Side-chain swaps in a minibinder against a bacterial decarboxylase

The target is bacterial 2-oxo-4-hydroxy-4-carboxy-5-ureidoimidazoline decarboxylase.

Target sequence: MSLEELNDLPERHAKEAFHNCCAAGTWVRGMVDGRPYSNPTAMLNQSHALWPSLTEEDWLQAFEAHPRIGDIDSLRQKYASTRSLASGEQAGARQAPEELLQRLKVQNDAYLEKFGFIFIVCATGKSAEEMLTLLETRLANSRKMELGNAAREQAKIAELRLEKLV

Starting binder sequence: GVEELRRRVDEIKKDPANWDQYLPALRELGKALIEADEWELLISVQLYLQAVQLQSPEKAGEAEEIAREIQEAYRRADQ

In silico complex, binder last:
Amino acid sequence: MSLEELNDLPERHAKEAFHNCCAAGTWVRGMVDGRPYSNPTAMLNQSHALWPSLTEEDWLQAFEAHPRIGDIDSLRQKYASTRSLASGEQAGARQAPEELLQRLKVQNDAYLEKFGFIFIVCATGKSAEEMLTLLETRLANSRKMELGNAAREQAKIAELRLEKLV
Amino acid sequence: GVEELRRRVDEIKKDPANWDQYLPALRELGKALIEADEWELLISVQLYLQAVQLQSPEKAGEAEEIAREIQEAYRRADQ
């Protein structure tokens, strides 16, 4: 939608639009209350100003809105569009090896069990191999470190969604 | 300490003429927060650094380097 349309939405509809970008109620309210936005940069600046004020509860609320990965076919579909080089690597990059997808499932389940929230990552431009490396590296962290890592990734995801919204 | 560094960062954010001081101030604050084990406030510093990475092409590389430096230092302190 246009920025003018977003600025003119009734409060309930604006809440829905921002909620689709990030489910943290504190952030959604701040974005609605920040209207009208003079340009897309002003809207992104409001978002950047709100993130540092979120509490653990707010971040967990945002994380719970993401779908959980329950099987290998869902993983395969999620990572089927990972970027590949234009050269002869396309076949391998389009369909991750089955052992890689099995490893991703096992490690996603372990992450959820260890931390109590799912593995949050902004996947744009990352291969399935890169995702596994990130997941295994982050799995070794303490929960307080992972809360911070997940928060930063959630903010990246929300920004991409905001850019698509307007 | 931490409180003075936080005020310094807030003052810099209010005045664009001091923009060159912002990333060094965030680095200094991040180090102090690690020493104080203020992990919630450290998330805020990392989000400020991330905002610079996204908003400022000319500062993005430096902001990313500082963010990685802080994250590594925190990981070591957390062990």

Every structure and every statement about binding here comes from computation, not from experiment.

1. Q: What happens with alanine in place of Arg75, in the binder's fourth helix? A: The swap is predicted to destabilize the complex greatly. Arginine lies against the target's Met145, and alanine still touches it. A methyl group probably covers less of the methionine than arginine's long stem, though the contacts alone do not explain so large a loss. The starting design remains the running best.

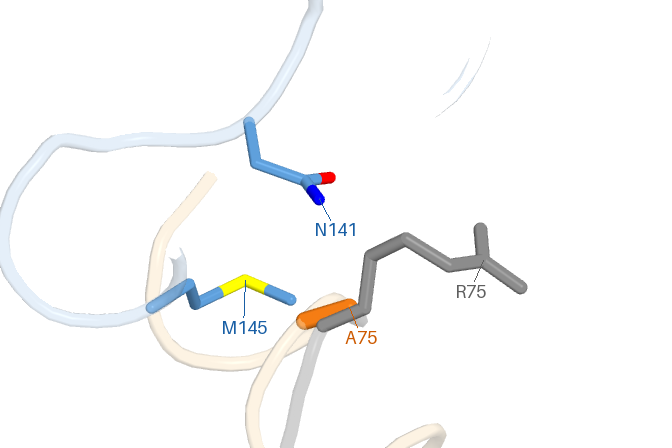
Alanine in place of Arg75 near the target's Asn141 and Met145, with the old side chain gray, the new one orange and target residues blue. In every panel, a dashed line is a polar contact in that particular model; a bond that most other predictions lack is treated as absent in the text.

2. Q: How does tyrosine fare in place of Gln50, in the binder's third helix? A: A large destabilization is predicted. Glutamine hydrogen-bonds to the backbone of the target's Arg152 and rests against Arg152 and Lys156. The tyrosine variant cannot be placed reliably on the target, so its contacts are unknown. A rigid ring may be unable to reproduce that bond.

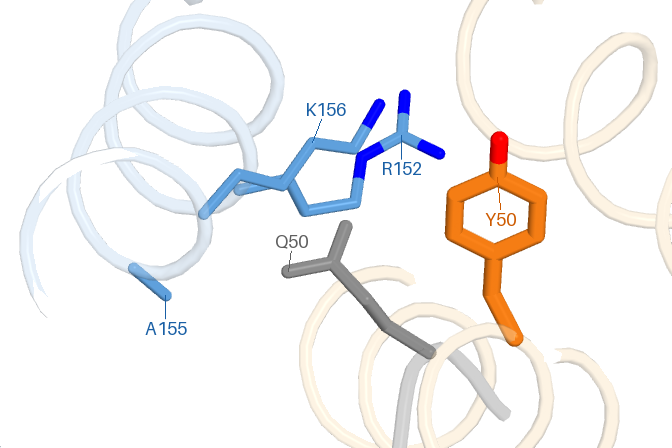
Tyrosine in place of Gln50, overlaid on the earlier pose, with target Arg152, Ala155 and Lys156.

3. Q: What about asparagine in place of the binder's Gln55, also in helix 3? A: This is predicted to destabilize the complex severely. Glutamine hydrogen-bonds to the target's Asn45 and His48 and also leans on the histidine. Asparagine, a carbon shorter, keeps only the bond to His48, and the binder's Gln50 stops packing against target Arg152. Reach appears to matter here.

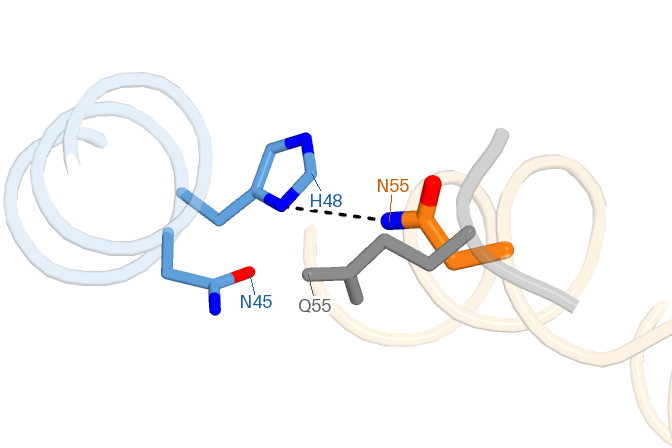
Asparagine in place of Gln55, with target Asn45 and His48.

4. Q: What follows from methionine in place of Gln71, in the binder's fourth helix? A: The complex is predicted to become much less stable. Glutamine packs against the target's Met145 and hydrogen-bonds to Asn149, whereas methionine only grazes these and Arg152. The binder also shifts, so its Ser44 loses a bond to the backbone of target Pro52 and its Gln55 leaves target His48. The amide may help hold the whole binder in position.

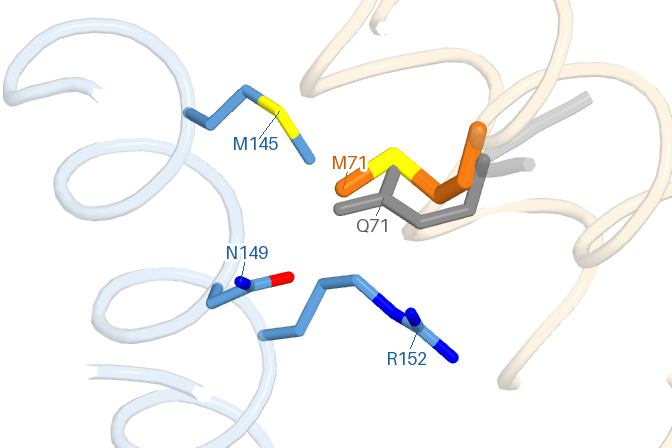
Methionine in place of Gln71, with target Met145, Asn149 and Arg152.

5. Q: What does leucine do in place of the binder's Gln50? A: It is predicted to destabilize the complex sharply, and no dependable binding arrangement emerges. Leucine offers a nonpolar surface for the stems of the target's Arg152 and Lys156, but its side chain cannot make glutamine's bond to the Arg152 backbone. Packing alone seems insufficient.

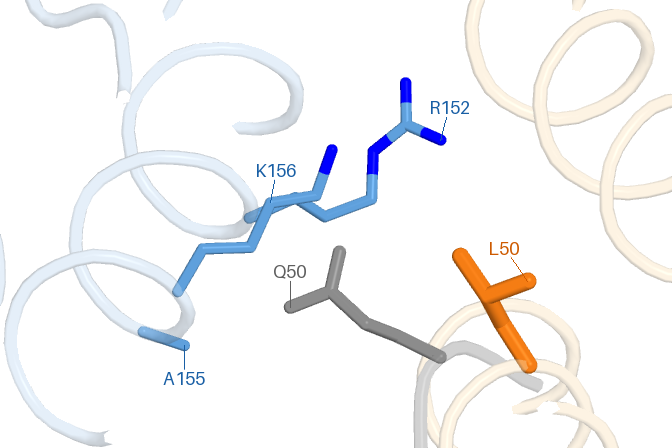
Leucine in place of Gln50, overlaid on the earlier pose, with target Arg152, Ala155 and Lys156.

6. Q: And asparagine in place of the binder's Gln50? A: Strong destabilization is again predicted, with the binder's placement uncertain. Asparagine keeps the amide but may hold it too far from the backbone of the target's Arg152. Taken with tyrosine and leucine, this suggests that the position needs both glutamine's polar tip and its length.

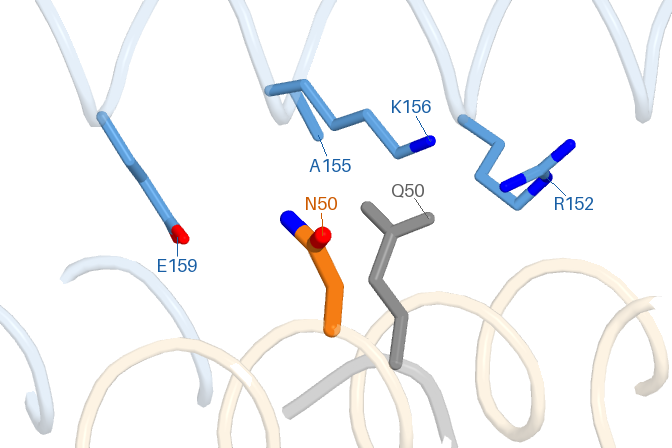
Asparagine in place of Gln50, with target Arg152, Ala155, Lys156 and Glu159.

7. Q: How does the complex respond to arginine in place of the binder's Gln55? A: Its predicted stability is about the same. Like glutamine, arginine hydrogen-bonds to the target's Asn45 and His48 and lies against the histidine. Since the shorter asparagine does not manage this, a long hydrogen-bonding side chain seems to be the requirement. The running best keeps glutamine.

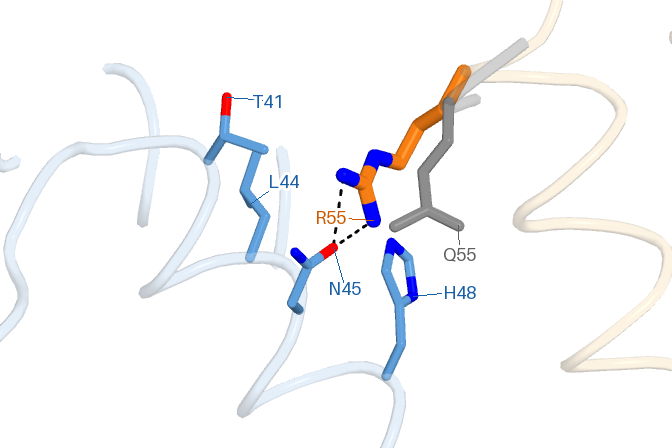
Arginine in place of Gln55, with target Thr41, Leu44, Asn45 and His48.

8. Q: What comes of asparagine in place of Gln46, in the binder's third helix? A: The prediction is a far less stable complex. Glutamine rests on the target's Arg152, and the variant has no trustworthy pose to compare. A shorter side chain may fall short of the arginine, although that modest contact hardly accounts for the size of the effect.

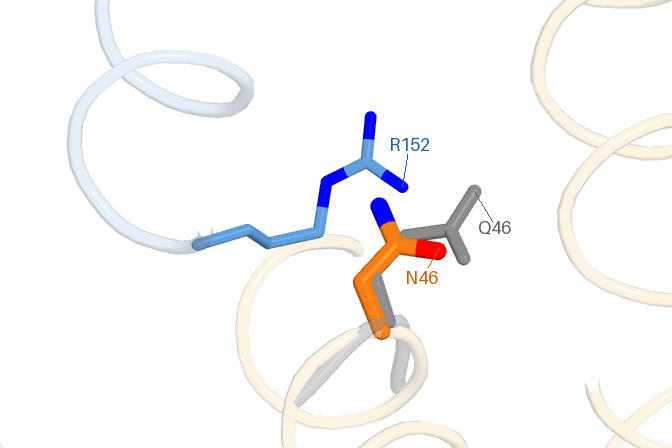
Asparagine in place of Gln46, overlaid on the earlier pose, with target Arg152.

9. Q: What is the effect of glutamine in place of the binder's neighboring Leu47? A: This swap is predicted to destabilize the complex heavily. Leucine nestles among the target's Trp51, Pro52, Trp59 and Arg152, a largely nonpolar patch. With glutamine, the binder finds no convincing position. Burying an amide there would probably cost its hydrogen bonds to water with little in return.

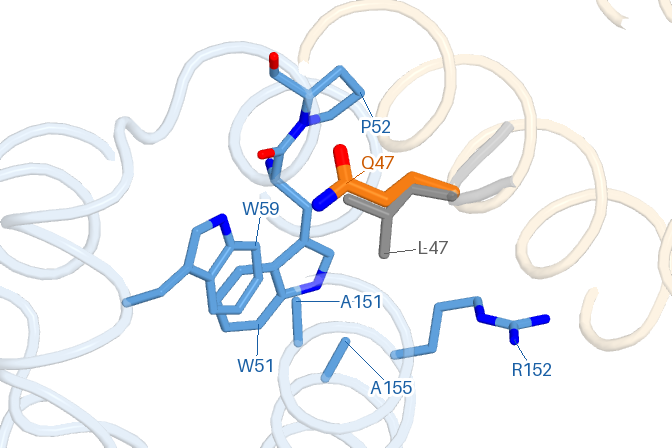
Glutamine in place of Leu47, overlaid on the earlier pose, with target Trp51, Pro52, Trp59, Ala151, Arg152 and Ala155.

10. Q: What happens with glutamate in place of Tyr74, in the binder's fourth helix? A: A major loss of stability is predicted. Tyrosine lies against the target's Lys144 and Met145. Glutamate keeps only the methionine contact and forms no salt bridge with the lysine, despite their opposite charges. The lost packing may matter in this particular design, which remains the running best with its tyrosine.

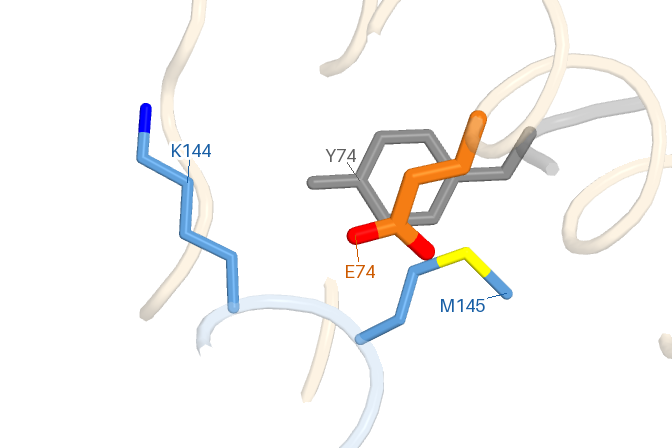
Glutamate in place of Tyr74, with target Lys144 and Met145.

11. Q: How does arginine fare in place of Leu54, in the binder's third helix? A: It is predicted to stabilize the complex. Leucine only brushes the target's His48 and Glu159, while arginine forms a salt bridge with Glu159. A polar side chain that engages the target plausibly suits this spot better than a loosely placed nonpolar one. This variant becomes the running best.

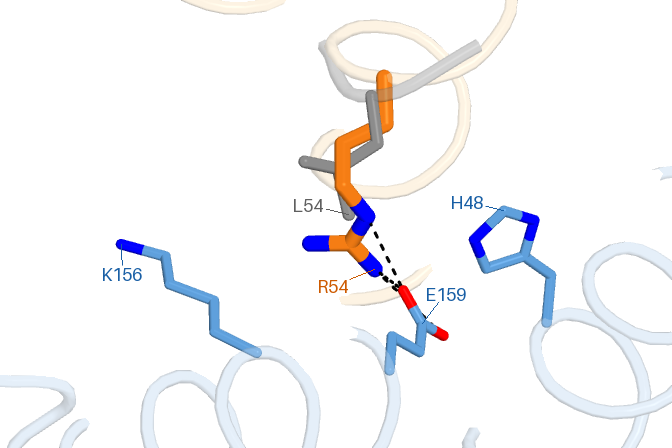
Arginine in place of Leu54, with target His48, Lys156 and Glu159.

12. Q: What does methionine do in place of Tyr48, on the same binder helix? A: The swap is predicted to stabilize the complex greatly. Both side chains pack against the target's Pro52, but flexible methionine may fit it more comfortably. An unfavorable approach between the binder's Glu40 and the target's Glu56 also disappears, though these changes do not clearly explain so large a gain. The running best now carries Met48 and Arg54.

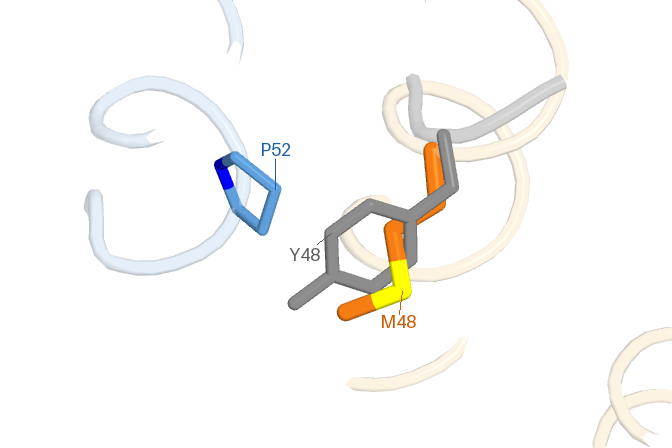
Methionine in place of Tyr48, with target Pro52.

13. Q: What about threonine in place of the binder's Arg54? A: Predicted stability hardly changes. Threonine gives up the packing and salt bridge with the target's Glu159 and settles against His48. Elsewhere, binder Gln46 gains contact with target Arg152, while binder Arg75 loses a hydrogen bond it makes to target Asn141 in the running best. The salt bridge thus looks replaceable, perhaps by the new packing. Arg54 stays.

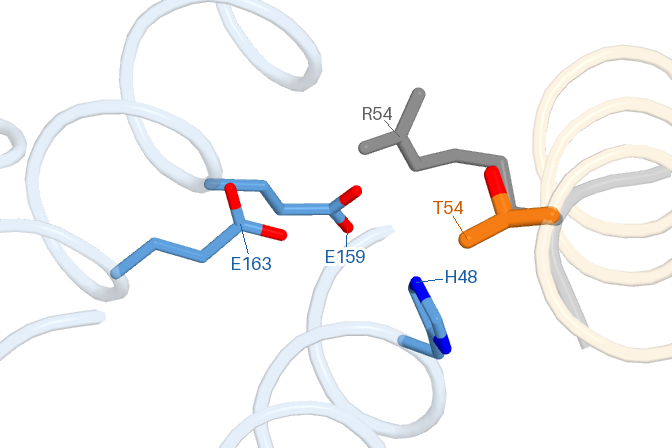
Threonine in place of Arg54, with target His48, Glu159 and Glu163.

14. Q: What follows from phenylalanine in place of the binder's Tyr74? A: The complex is predicted to be about as stable as the running best. The ring still lies against the target's Lys144 and Met145, so tyrosine's hydroxyl appears dispensable. The bond from binder Arg75 to target Asn141 is lost at no evident cost. Tyrosine is retained.

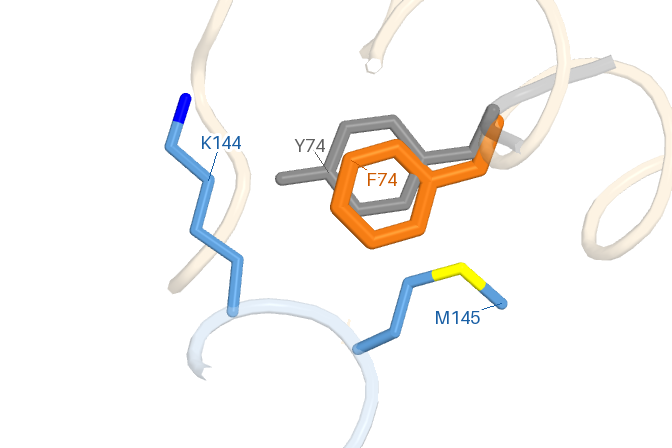
Phenylalanine in place of Tyr74, with target Lys144 and Met145.

15. Q: What is the effect of proline in place of Trp39, near the start of the binder's third helix? A: This is predicted to stabilize the complex. Tryptophan touches the target's Glu56, Lys144 and Leu147, and proline only Lys144. However, the binder's Lys13, Pro16 and Trp19 now reach the target's Pro52, Ala49 and His48, respectively, while binder Arg75 loses its bond to target Asn141. Proline is often comfortable in a helix's first turn, and removing the bulky ring may let more of the binder settle onto the target. Pro39 joins Met48 and Arg54 in the running best.

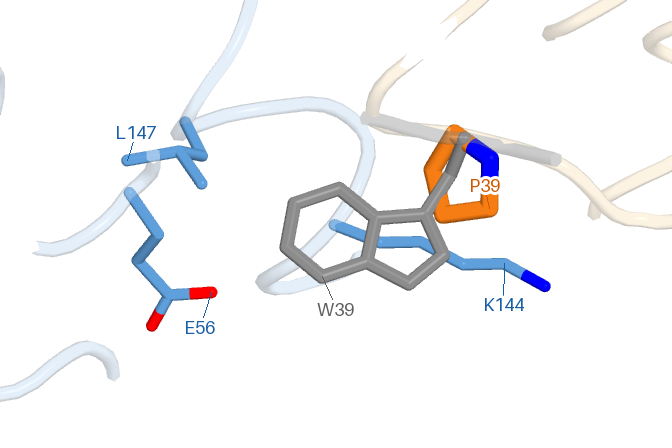
Proline in place of Trp39, with target Glu56, Lys144 and Leu147.

16. Q: How does tryptophan fare in place of Asp78, at the end of the binder's fourth helix? A: Destabilization is predicted. Aspartate hydrogen-bonds to the target's Ser142, a loop residue, and forms a salt bridge with Lys144. Tryptophan merely rests against the lysine, which apparently does not make up for the lost polar contacts.

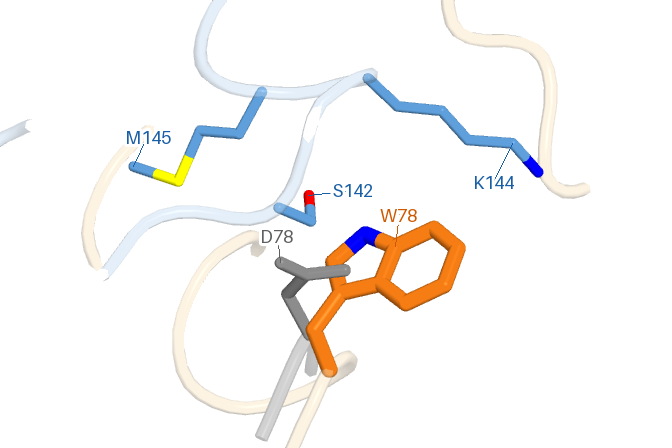
Tryptophan in place of Asp78, with target Ser142, Lys144 and Met145.

17. Q: And glutamate in place of the binder's Asp78? A: The predicted effect on stability is roughly neutral. Glutamate keeps the hydrogen bond to the target's Ser142 but loses the salt bridge to Lys144. Set beside tryptophan, this suggests that the serine bond, or simply an acidic side chain here, matters more than the bridge. The running best keeps aspartate.

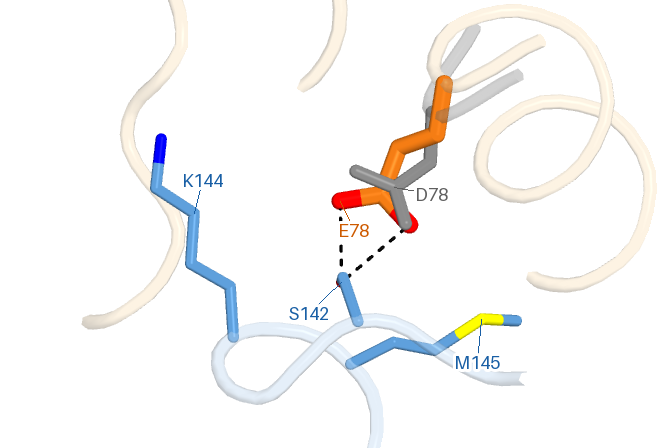
Glutamate in place of Asp78, with target Ser142, Lys144 and Met145.

18. Q: What does glutamate in place of the binder's Tyr74 do in the current running best? A: It leaves predicted stability essentially unchanged. As in variant 10, glutamate stays against the target's Met145 and loses Lys144, so the local contacts do not explain the different outcomes. The interface with Pro39, Met48 and Arg54 may depend less on the ring. The swap is not carried forward.

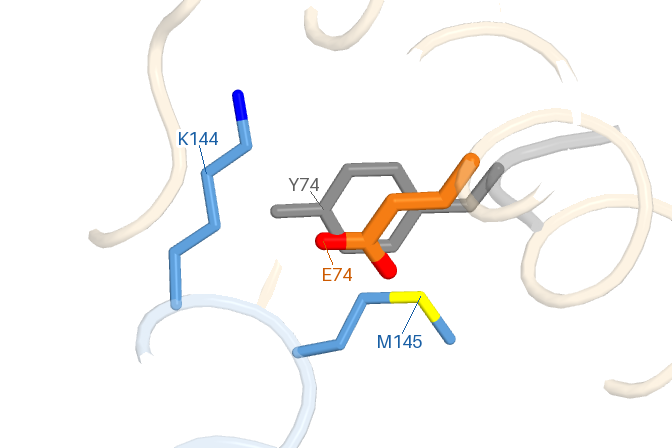
Glutamate in place of Tyr74 in the design carrying Pro39, Met48 and Arg54, with target Lys144 and Met145.

The best design overall is variant 15, with proline in place of Trp39, methionine in place of Tyr48 and arginine in place of Leu54. Its interface is modelled with confidence, and its complex is predicted to be far more stable than the starting one.

Final binder sequence: GVEELRRRVDEIKKDPANWDQYLPALRELGKALIEADEPELLISVQLMLQAVQRQSPEKAGEAEEIAREIQEAYRRADQ

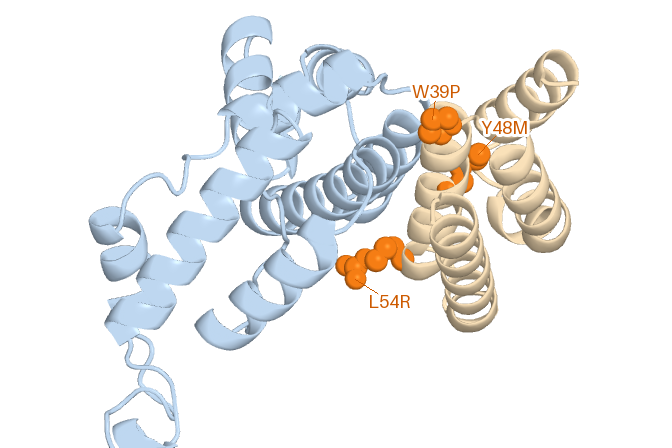
The whole final complex, with the target pale blue, the binder pale orange and the side chains that differ from the start as orange spheres.

The predictions favor an interface centered on the binder's third helix. They call for a nonpolar Leu47 against the target's Trp51, Pro52 and Trp59, with methionine preferred to tyrosine at binder position 48. Around this core they favor long polar side chains: Gln46 and Gln50 at the target's Arg152, and glutamine or arginine at binder position 55 for the target's Asn45 and His48. Binder position 54 does about equally well with arginine reaching target Glu159 or threonine against target His48. At binder position 39, proline is preferred to tryptophan, and it comes with added contacts from the binder's Lys13, Pro16 and Trp19.

On the fourth helix, the predictions favor Gln71 bonding to target Asn149, Arg75 lying along target Met145, and an acidic residue at position 78 bonding to target Ser142. An aromatic ring is the safer choice at binder position 74, since glutamate is tolerated only in the later design. The binder swaps to avoid, as modelled, are shortening Gln46, Gln50, Gln55 or Arg75, putting a polar amide at position 47, and trading the hydrogen-bonding groups at positions 50, 71 or 78 for nonpolar or aromatic bulk.